The target was S-adenosylmethionine decarboxylase proenzyme from the TACK group: MRREKGIHILLDLEGIEEKILDDSLYLNNLIDKVVKESGLKSFGTLYHKFVPQGFTSVTLLSASHISIHTWPEYGYIAADIFACEEPEKAVKAADILIRELKPKKVKKIIRRRGYIFTGYIVADRDGVSHRED

The starting antibody Fv had a heavy chain (HC) and a light chain (LC), each numbered sequentially: VH: EVQLQESGPSLVKPSQTLSLTCSVTGDSIDDHQWSWIRKFPGNKLEYMGYILPEDYTYYHPSLKSRISITRDTSKNQYYLQLNSVTTEDTATYYCARDYYDYWGQGTSVTVSS VL: DIVLTQSPATLSVTPGDSVSLSCRASQSISSSLHWYQQKSHESPRLLIKYADQSVSGIPSRFSGSGSGTDFTLSINSVETEDFGMYFCQQSDDYPYTFGGGTKLEIK

Predicted starting complex, target first:
Amino acid sequence: MRREKGIHILLDLEGIEEKILDDSLYLNNLIDKVVKESGLKSFGTLYHKFVPQGFTSVTLLSASHISIHTWPEYGYIAADIFACEEPEKAVKAADILIRELKPKKVKKIIRRRGYIFTGYIVADRDGVSHRED
Amino acid sequence: EVQLQESGPSLVKPSQTLSLTCSVTGDSIDDHQWSWIRKFPGNKLEYMGYILPEDYTYYHPSLKSRISITRDTSKNQYYLQLNSVTTEDTATYYCARDYYDYWGQGTSVTVSS
Amino acid sequence: DIVLTQSPATLSVTPGDSVSLSCRASQSISSSLHWYQQKSHESPRLLIKYADQSVSGIPSRFSGSGSGTDFTLSINSVETEDFGMYFCQQSDDYPYTFGGGTKLEIK
């Protein structure tokens, strides 16, 4: 029986123009574009604009979420994309974010999520064992 | 400095399995998208597929029944396996990192009787 | 599959000329198009990403433009080291595809 439910993509993007990372209208429109072009389905976005600067949002998807958090003063955004069923859509959503934000540096980490563990260690082929039920 | 290097046989017989290795230095294969691309005689390029952390893969639909991309993070290597090759699989094979800003040197593979 | 049509197939120029290479997509790919150079016996080299974004270490004489279906790579004042093959590649939809290439050669 398959246990994994989706993937979680973590993005650290650096070297982004400060003014766009503080532009709540641009960022909300970007999120809508990301959702639409990737084929993910959104139920809505909750966001908050900070003073003197910064933006945070979470978008509820039909089976997961997208979140972004900006630090305009450092040219930096942290984003995460969790998608339960179609990893290709999550990869595309991440690519659209990177394409539109034009970062100078990208760090992308991908993890499998949403399955039940009977042990406390998750292993892969690289030498850490785990149990599956 | 990130470097990628392909290795494997230069000659494979029809119906056999082509197996190639990409050795990566200067970066961890657990952090990026790692691809295989090939260039046919006549300068036609084809994107074959990629592997992500946690072993998620994407394969070109025309290759899906006979391609496998795998990795060994302890050796910092990823692999291409192409089953049931024909002369039409004769090409130069490249490994590449996401956004294709780093490519290996390429390895020429001929499929011939 | 998204087809990328590059034109011309061959472009013969004298060093110092400015040139434009065309890539046309069979459907809109937004700006998810990338340009590569490949010289004889070398690996492809990324020149331009996402239609018009610069790549570290690439000479400024290379620039890109376009969105949707029509894209252009421009080389301002071609140098002798620029002769070789040029490919476009799209990453908008699976399968990712390449154009057929344009050969830039000395006149």

All the structures and binding effects here were predicted by computation, not measured in a laboratory.

Once HC Leu52 to Trp, LC Tyr50 to Asp and LC Asp92 to Trp were introduced together, the antibody became a far weaker predicted binder. In the parent, meaning the best design so far, HC Leu52 lay against target Val91 and LC Tyr50 against target Arg99, while LC Asp92 hydrogen-bonded through its backbone to target Lys92. The candidate could not be placed reliably, so its contacts could not single out a cause.

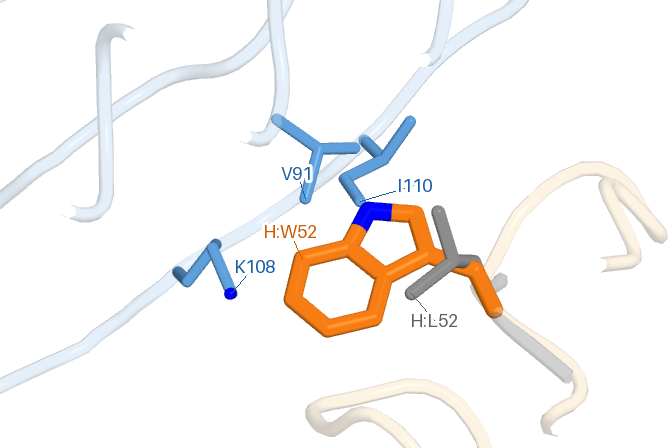
HC Leu52 to Trp, overlaid on the parent's pose, with the old side chain gray, the new one orange, and target Val91, Lys108 and Ile110 blue. Throughout, dashed lines are the polar contacts of just the one model drawn; the discussion ignores those that don't recur across predictions.

Next, LC Tyr50 to Asp was examined alone, and predicted binding was greatly diminished. An acid might have seemed a natural partner for target Arg99, yet no dependable binding mode emerged. The arginine probably needed the broad aromatic ring to rest against.

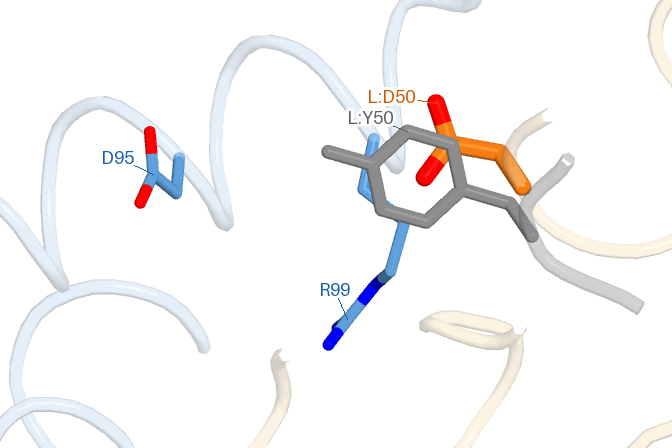
LC Tyr50 to Asp, with target Asp95 and Arg99.

The modelled interaction of the LC Ser30 to Lys candidate kept roughly the parent's strength. Serine had only grazed target Glu37 and Arg99, whereas lysine leaned on Glu37 and formed a salt bridge. Elsewhere some packing was added, but HC Tyr56 lost its hydrogen bond to the backbone of target Gly6. These changes may have cancelled out, and the serine stayed.

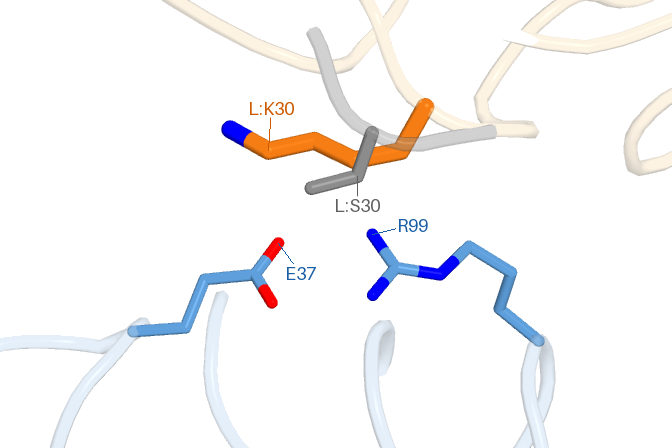
LC Ser30 to Lys, with target Glu37 and Arg99.

Once HC Tyr56 to His was introduced, the antibody was predicted to bind neither more tightly nor more weakly. Tyrosine had reached target Gly6, Ile7, Pro87 and Arg112, and the smaller ring kept only Pro87. Perhaps in compensation, HC Asp30 paired with target Arg112, HC Asp31 met target Arg111, and HC His32 bonded backbone to backbone with target Ile110. The swap was not kept.

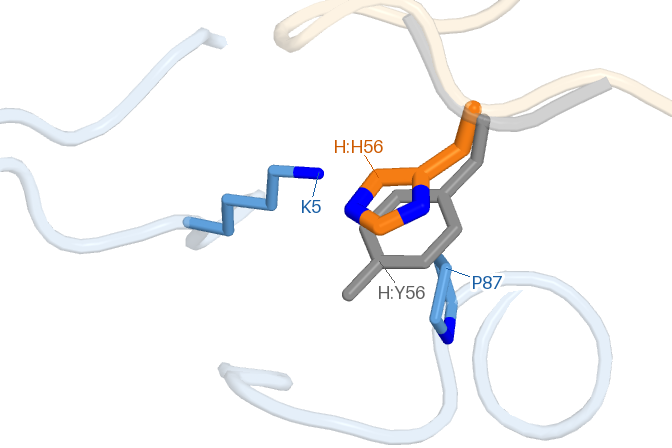
HC Tyr56 to His, with the parent overlaid on the new pose beside target Lys5 and Pro87.

HC Pro53 to Met was examined next, and it sharply diminished computed binding. Proline had rested on target Ile110, and with methionine the complex had no trustworthy arrangement. A long, flexible residue plausibly disturbed a turn that proline had held in shape.

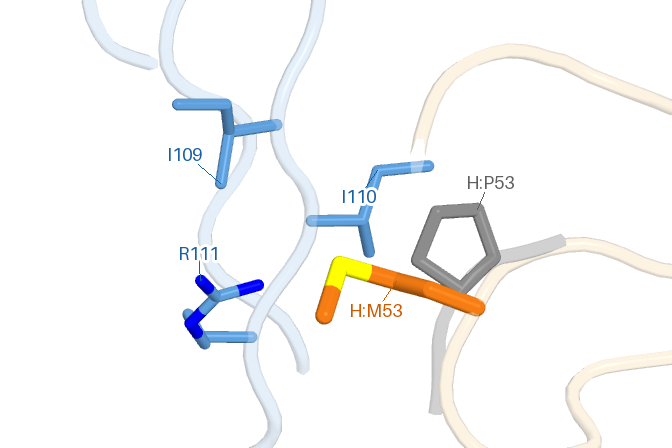
HC Pro53 to Met, overlaid on the parent's pose, with target Ile109, Ile110 and Arg111.

The predicted interaction of the HC Asp31 to Glu candidate gained strength over the parent. Aspartate had made no lasting contact. Glutamate settled against target Ile109 and Arg111, formed a salt bridge with that arginine, and shared a backbone hydrogen bond with target Ile110. The extra methylene apparently helped it reach this strand. Meanwhile HC Tyr56 traded target Gly6 and Ile7 for Glu88. This candidate became the parent.

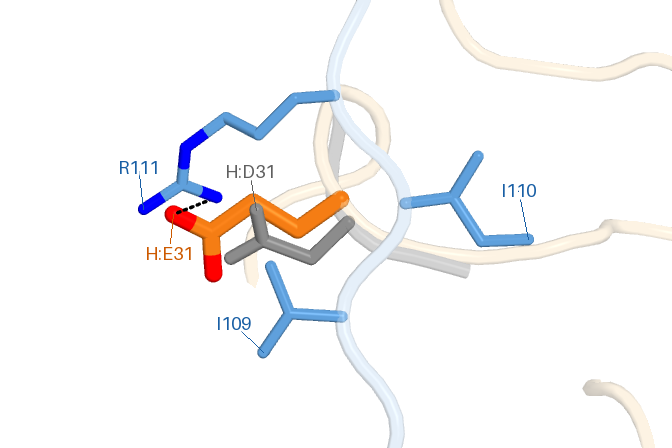
HC Asp31 to Glu, with the earlier design overlaid on the new pose beside target Ile109, Ile110 and Arg111.

Once HC Asp98 to His was introduced, the antibody became a weaker binder in the model. Aspartate's salt bridge to target Lys108 gave way to hydrogen bonds with target Asp95 and Lys108, and HC Leu52 lost touch with target Val91. A largely neutral histidine seemed a poor substitute for the charge pair, and aspartate remained.

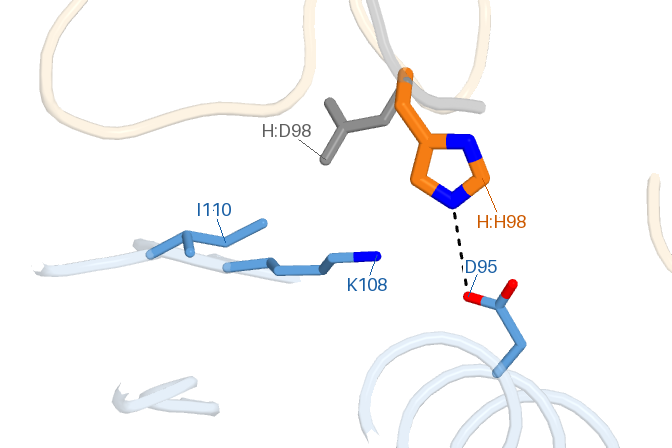
HC Asp98 to His, with target Asp95, Lys108 and Ile110.

Then HC Glu54 to Gly was examined, and predicted binding was enhanced. Glutamate had touched target Lys5, Ile7 and Arg112, with its backbone bonded to target Arg2. Glycine merely brushed Arg112, while HC Tyr56 returned from target Glu88 to Ile7. The contacts did not explain the gain, although glycine may have relaxed the loop. The swap was carried forward.

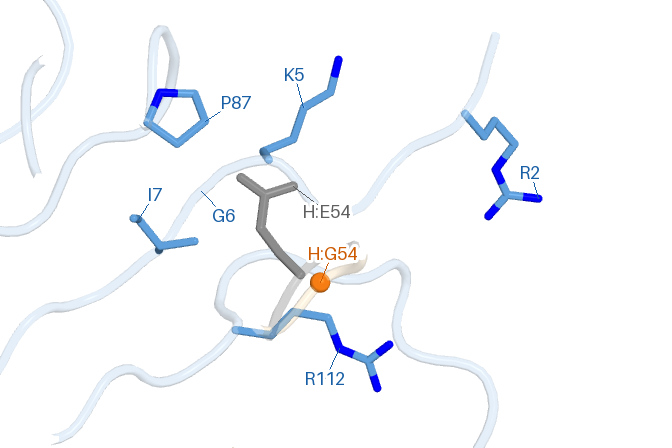
HC Glu54 to Gly, with target Arg2, Lys5, Ile7 and Arg112 among the residues drawn.

The candidate combining HC Leu52 to Met, HC Gly54 to Ser and LC Ser31 to Asp lost a great deal of computed strength against the parent. The original residues had, respectively, contacted target Val91, skimmed Arg112 and rested on Arg99. No convincing complex was found afterward, and the loss could not be assigned to any one swap.

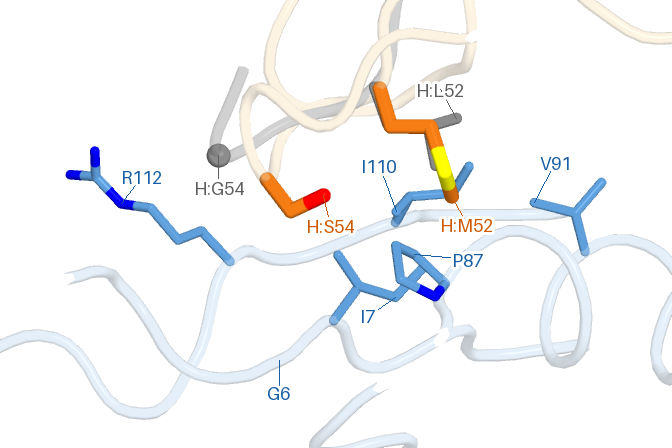
HC Leu52 to Met and Gly54 to Ser, overlaid on the parent's pose, with target residues including Val91, Ile110 and Arg112.

Once LC Tyr50 to Gln was introduced, the antibody became a much weaker predicted binder. Tyrosine had covered both Ile98 and Arg99 on a target helix, but glutamine held only Arg99. A new contact between HC Pro53 and target Arg112 did not make up for it. Since neutral and acidic replacements both fared badly, the missing ring was the likely cause.

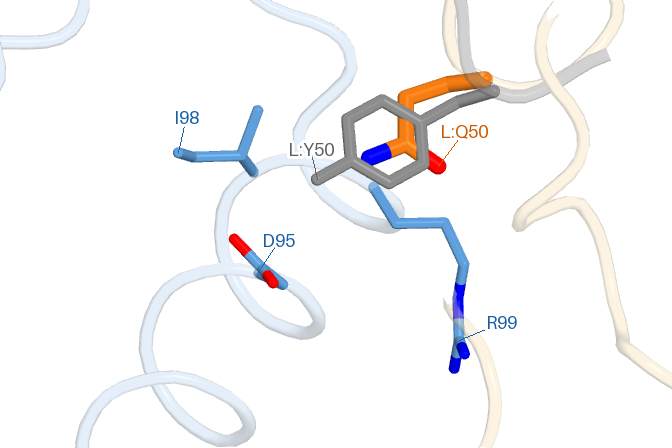
LC Tyr50 to Gln, with target Asp95, Ile98 and Arg99.

When LC Ser30 to Asp was examined, modelled binding was essentially unaffected. Aspartate turned a glancing contact with target Arg99 into packing and a salt bridge, but it also sat near the negative charge of target Glu37. Repulsion may have offset attraction, and serine again stayed.

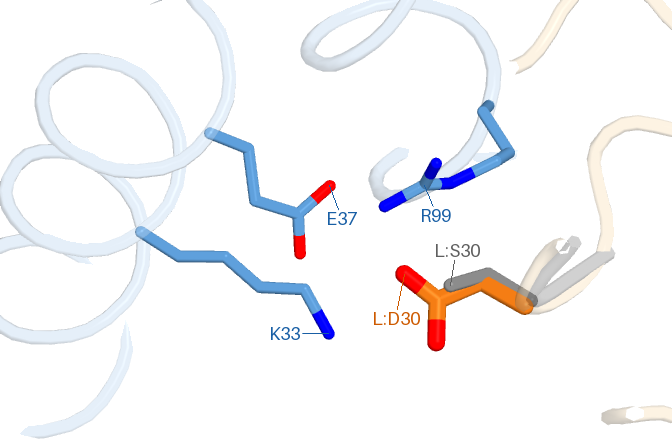
LC Ser30 to Asp, with target Lys33, Glu37 and Arg99.

The predicted interaction of the HC Glu31 to Asp candidate lost strength against the parent. This time aspartate retained the contact with target Ile109, the backbone bond to Ile110 and the salt bridge to Arg111, but it no longer packed against that arginine. Glutamate's length therefore seemed to matter beyond its charge, and it was retained.

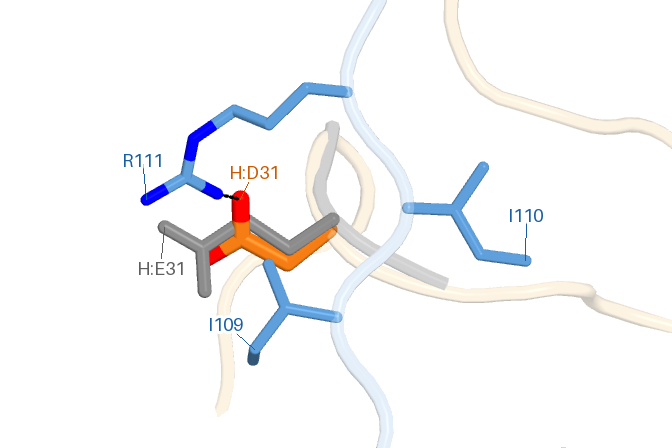
HC Glu31 to Asp, with target Ile109, Ile110 and Arg111.

Once HC Pro53 to Ile was introduced, the antibody was expected to bind far more weakly. Proline had sat against target Ile110, and the candidate could not be positioned with any certainty. As with methionine, a nonpolar side chain was not enough, which pointed to proline's compact shape or constrained backbone.

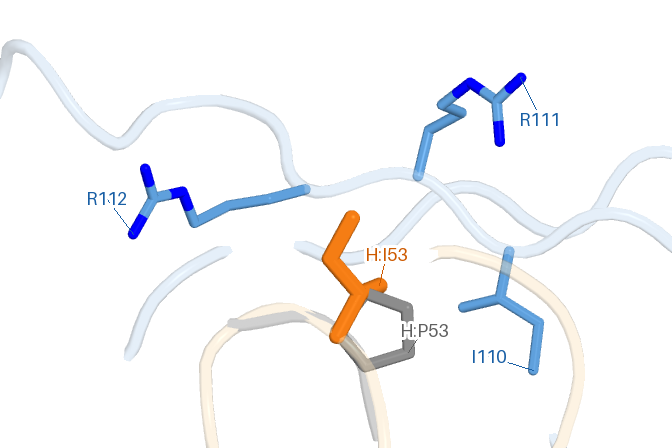
HC Pro53 to Ile, overlaid on the parent's pose, with target Ile110, Arg111 and Arg112.

LC Asp93 to Glu was then examined, and it left computed binding about the same. Aspartate had scarcely reached target Lys92, glutamate found no stable partner, and HC Tyr99 slipped off target Lys108. Extra length seemed to offer nothing here, so the parent stood.

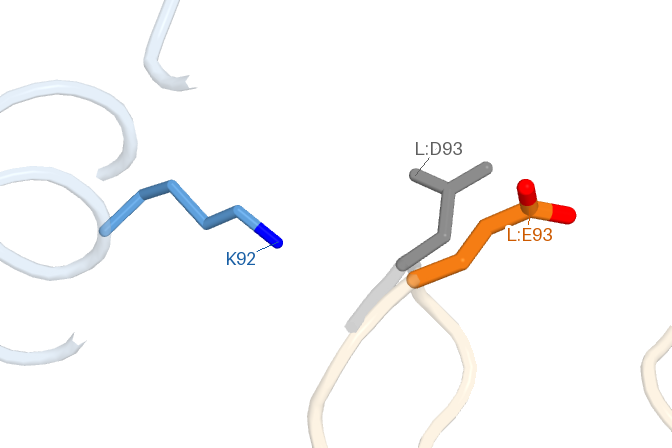
LC Asp93 to Glu, with target Lys92.

The candidate combining HC Gln33 to Leu, LC Asp92 to Asn and LC Tyr94 to Leu gained predicted strength over the parent. HC Gln33 had hovered near target Val91, Lys108 and Ile110, whereas leucine made a definite nonpolar contact with Val91. LC Asn92 preserved the backbone hydrogen bond to target Lys92, and LC Leu94 still lay against target Glu88. Elsewhere, LC Asp93 gained a salt bridge to target Lys92, and HC Arg71 was no longer close to the like charge of target Arg112. Packing and charge may both have helped, but no swap was tested alone. All three were kept.

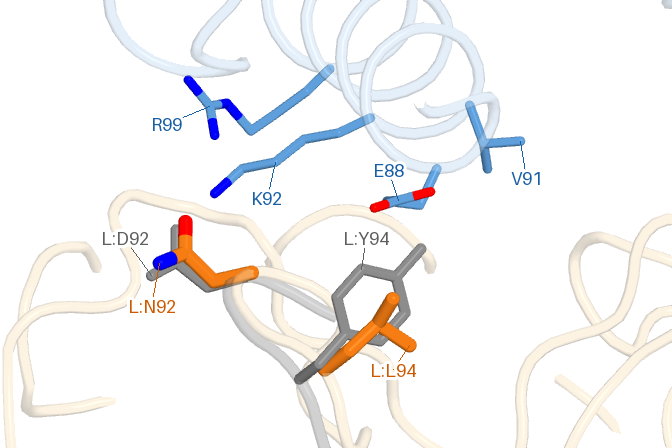
LC Asp92 to Asn and Tyr94 to Leu, with target Glu88, Val91, Lys92 and Arg99.

That candidate was the best overall, predicted to bind far better than the start, and it carried HC Glu31, Leu33 and Gly54 with LC Asn92 and Leu94: VH: EVQLQESGPSLVKPSQTLSLTCSVTGDSIDEHLWSWIRKFPGNKLEYMGYILPGDYTYYHPSLKSRISITRDTSKNQYYLQLNSVTTEDTATYYCARDYYDYWGQGTSVTVSS VL: DIVLTQSPATLSVTPGDSVSLSCRASQSISSSLHWYQQKSHESPRLLIKYADQSVSGIPSRFSGSGSGTDFTLSINSVETEDFGMYFCQQSNDLPYTFGGGTKLEIK

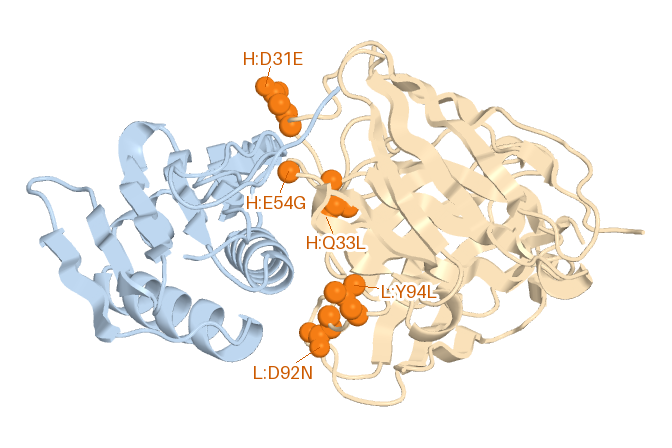
The final complex, with the target pale blue, the antibody pale orange, and side chains that differ from the start as orange spheres.

So what did this target want? Along its strand, the predictions favored a long acid at HC 31 for target Arg111, an acid at HC 98 for target Lys108, and proline at HC 53 against target Ile110, followed by glycine at HC 54. On its helical face, they favored an aromatic ring at LC 50 across target Ile98 and Arg99. The best model also set leucines at HC 33 and 52 against target Val91, LC Asn92 and Asp93 at target Lys92, and LC Leu94 on target Glu88, though their separate contributions remained unresolved.

The predictions argued against trading LC Tyr50 for a smaller polar residue, enlarging HC Pro53, shortening HC Glu31 or giving up the charge of HC Asp98. Nor did they reward every salt bridge: at LC 30, between oppositely charged target residues, neither charge improved on serine.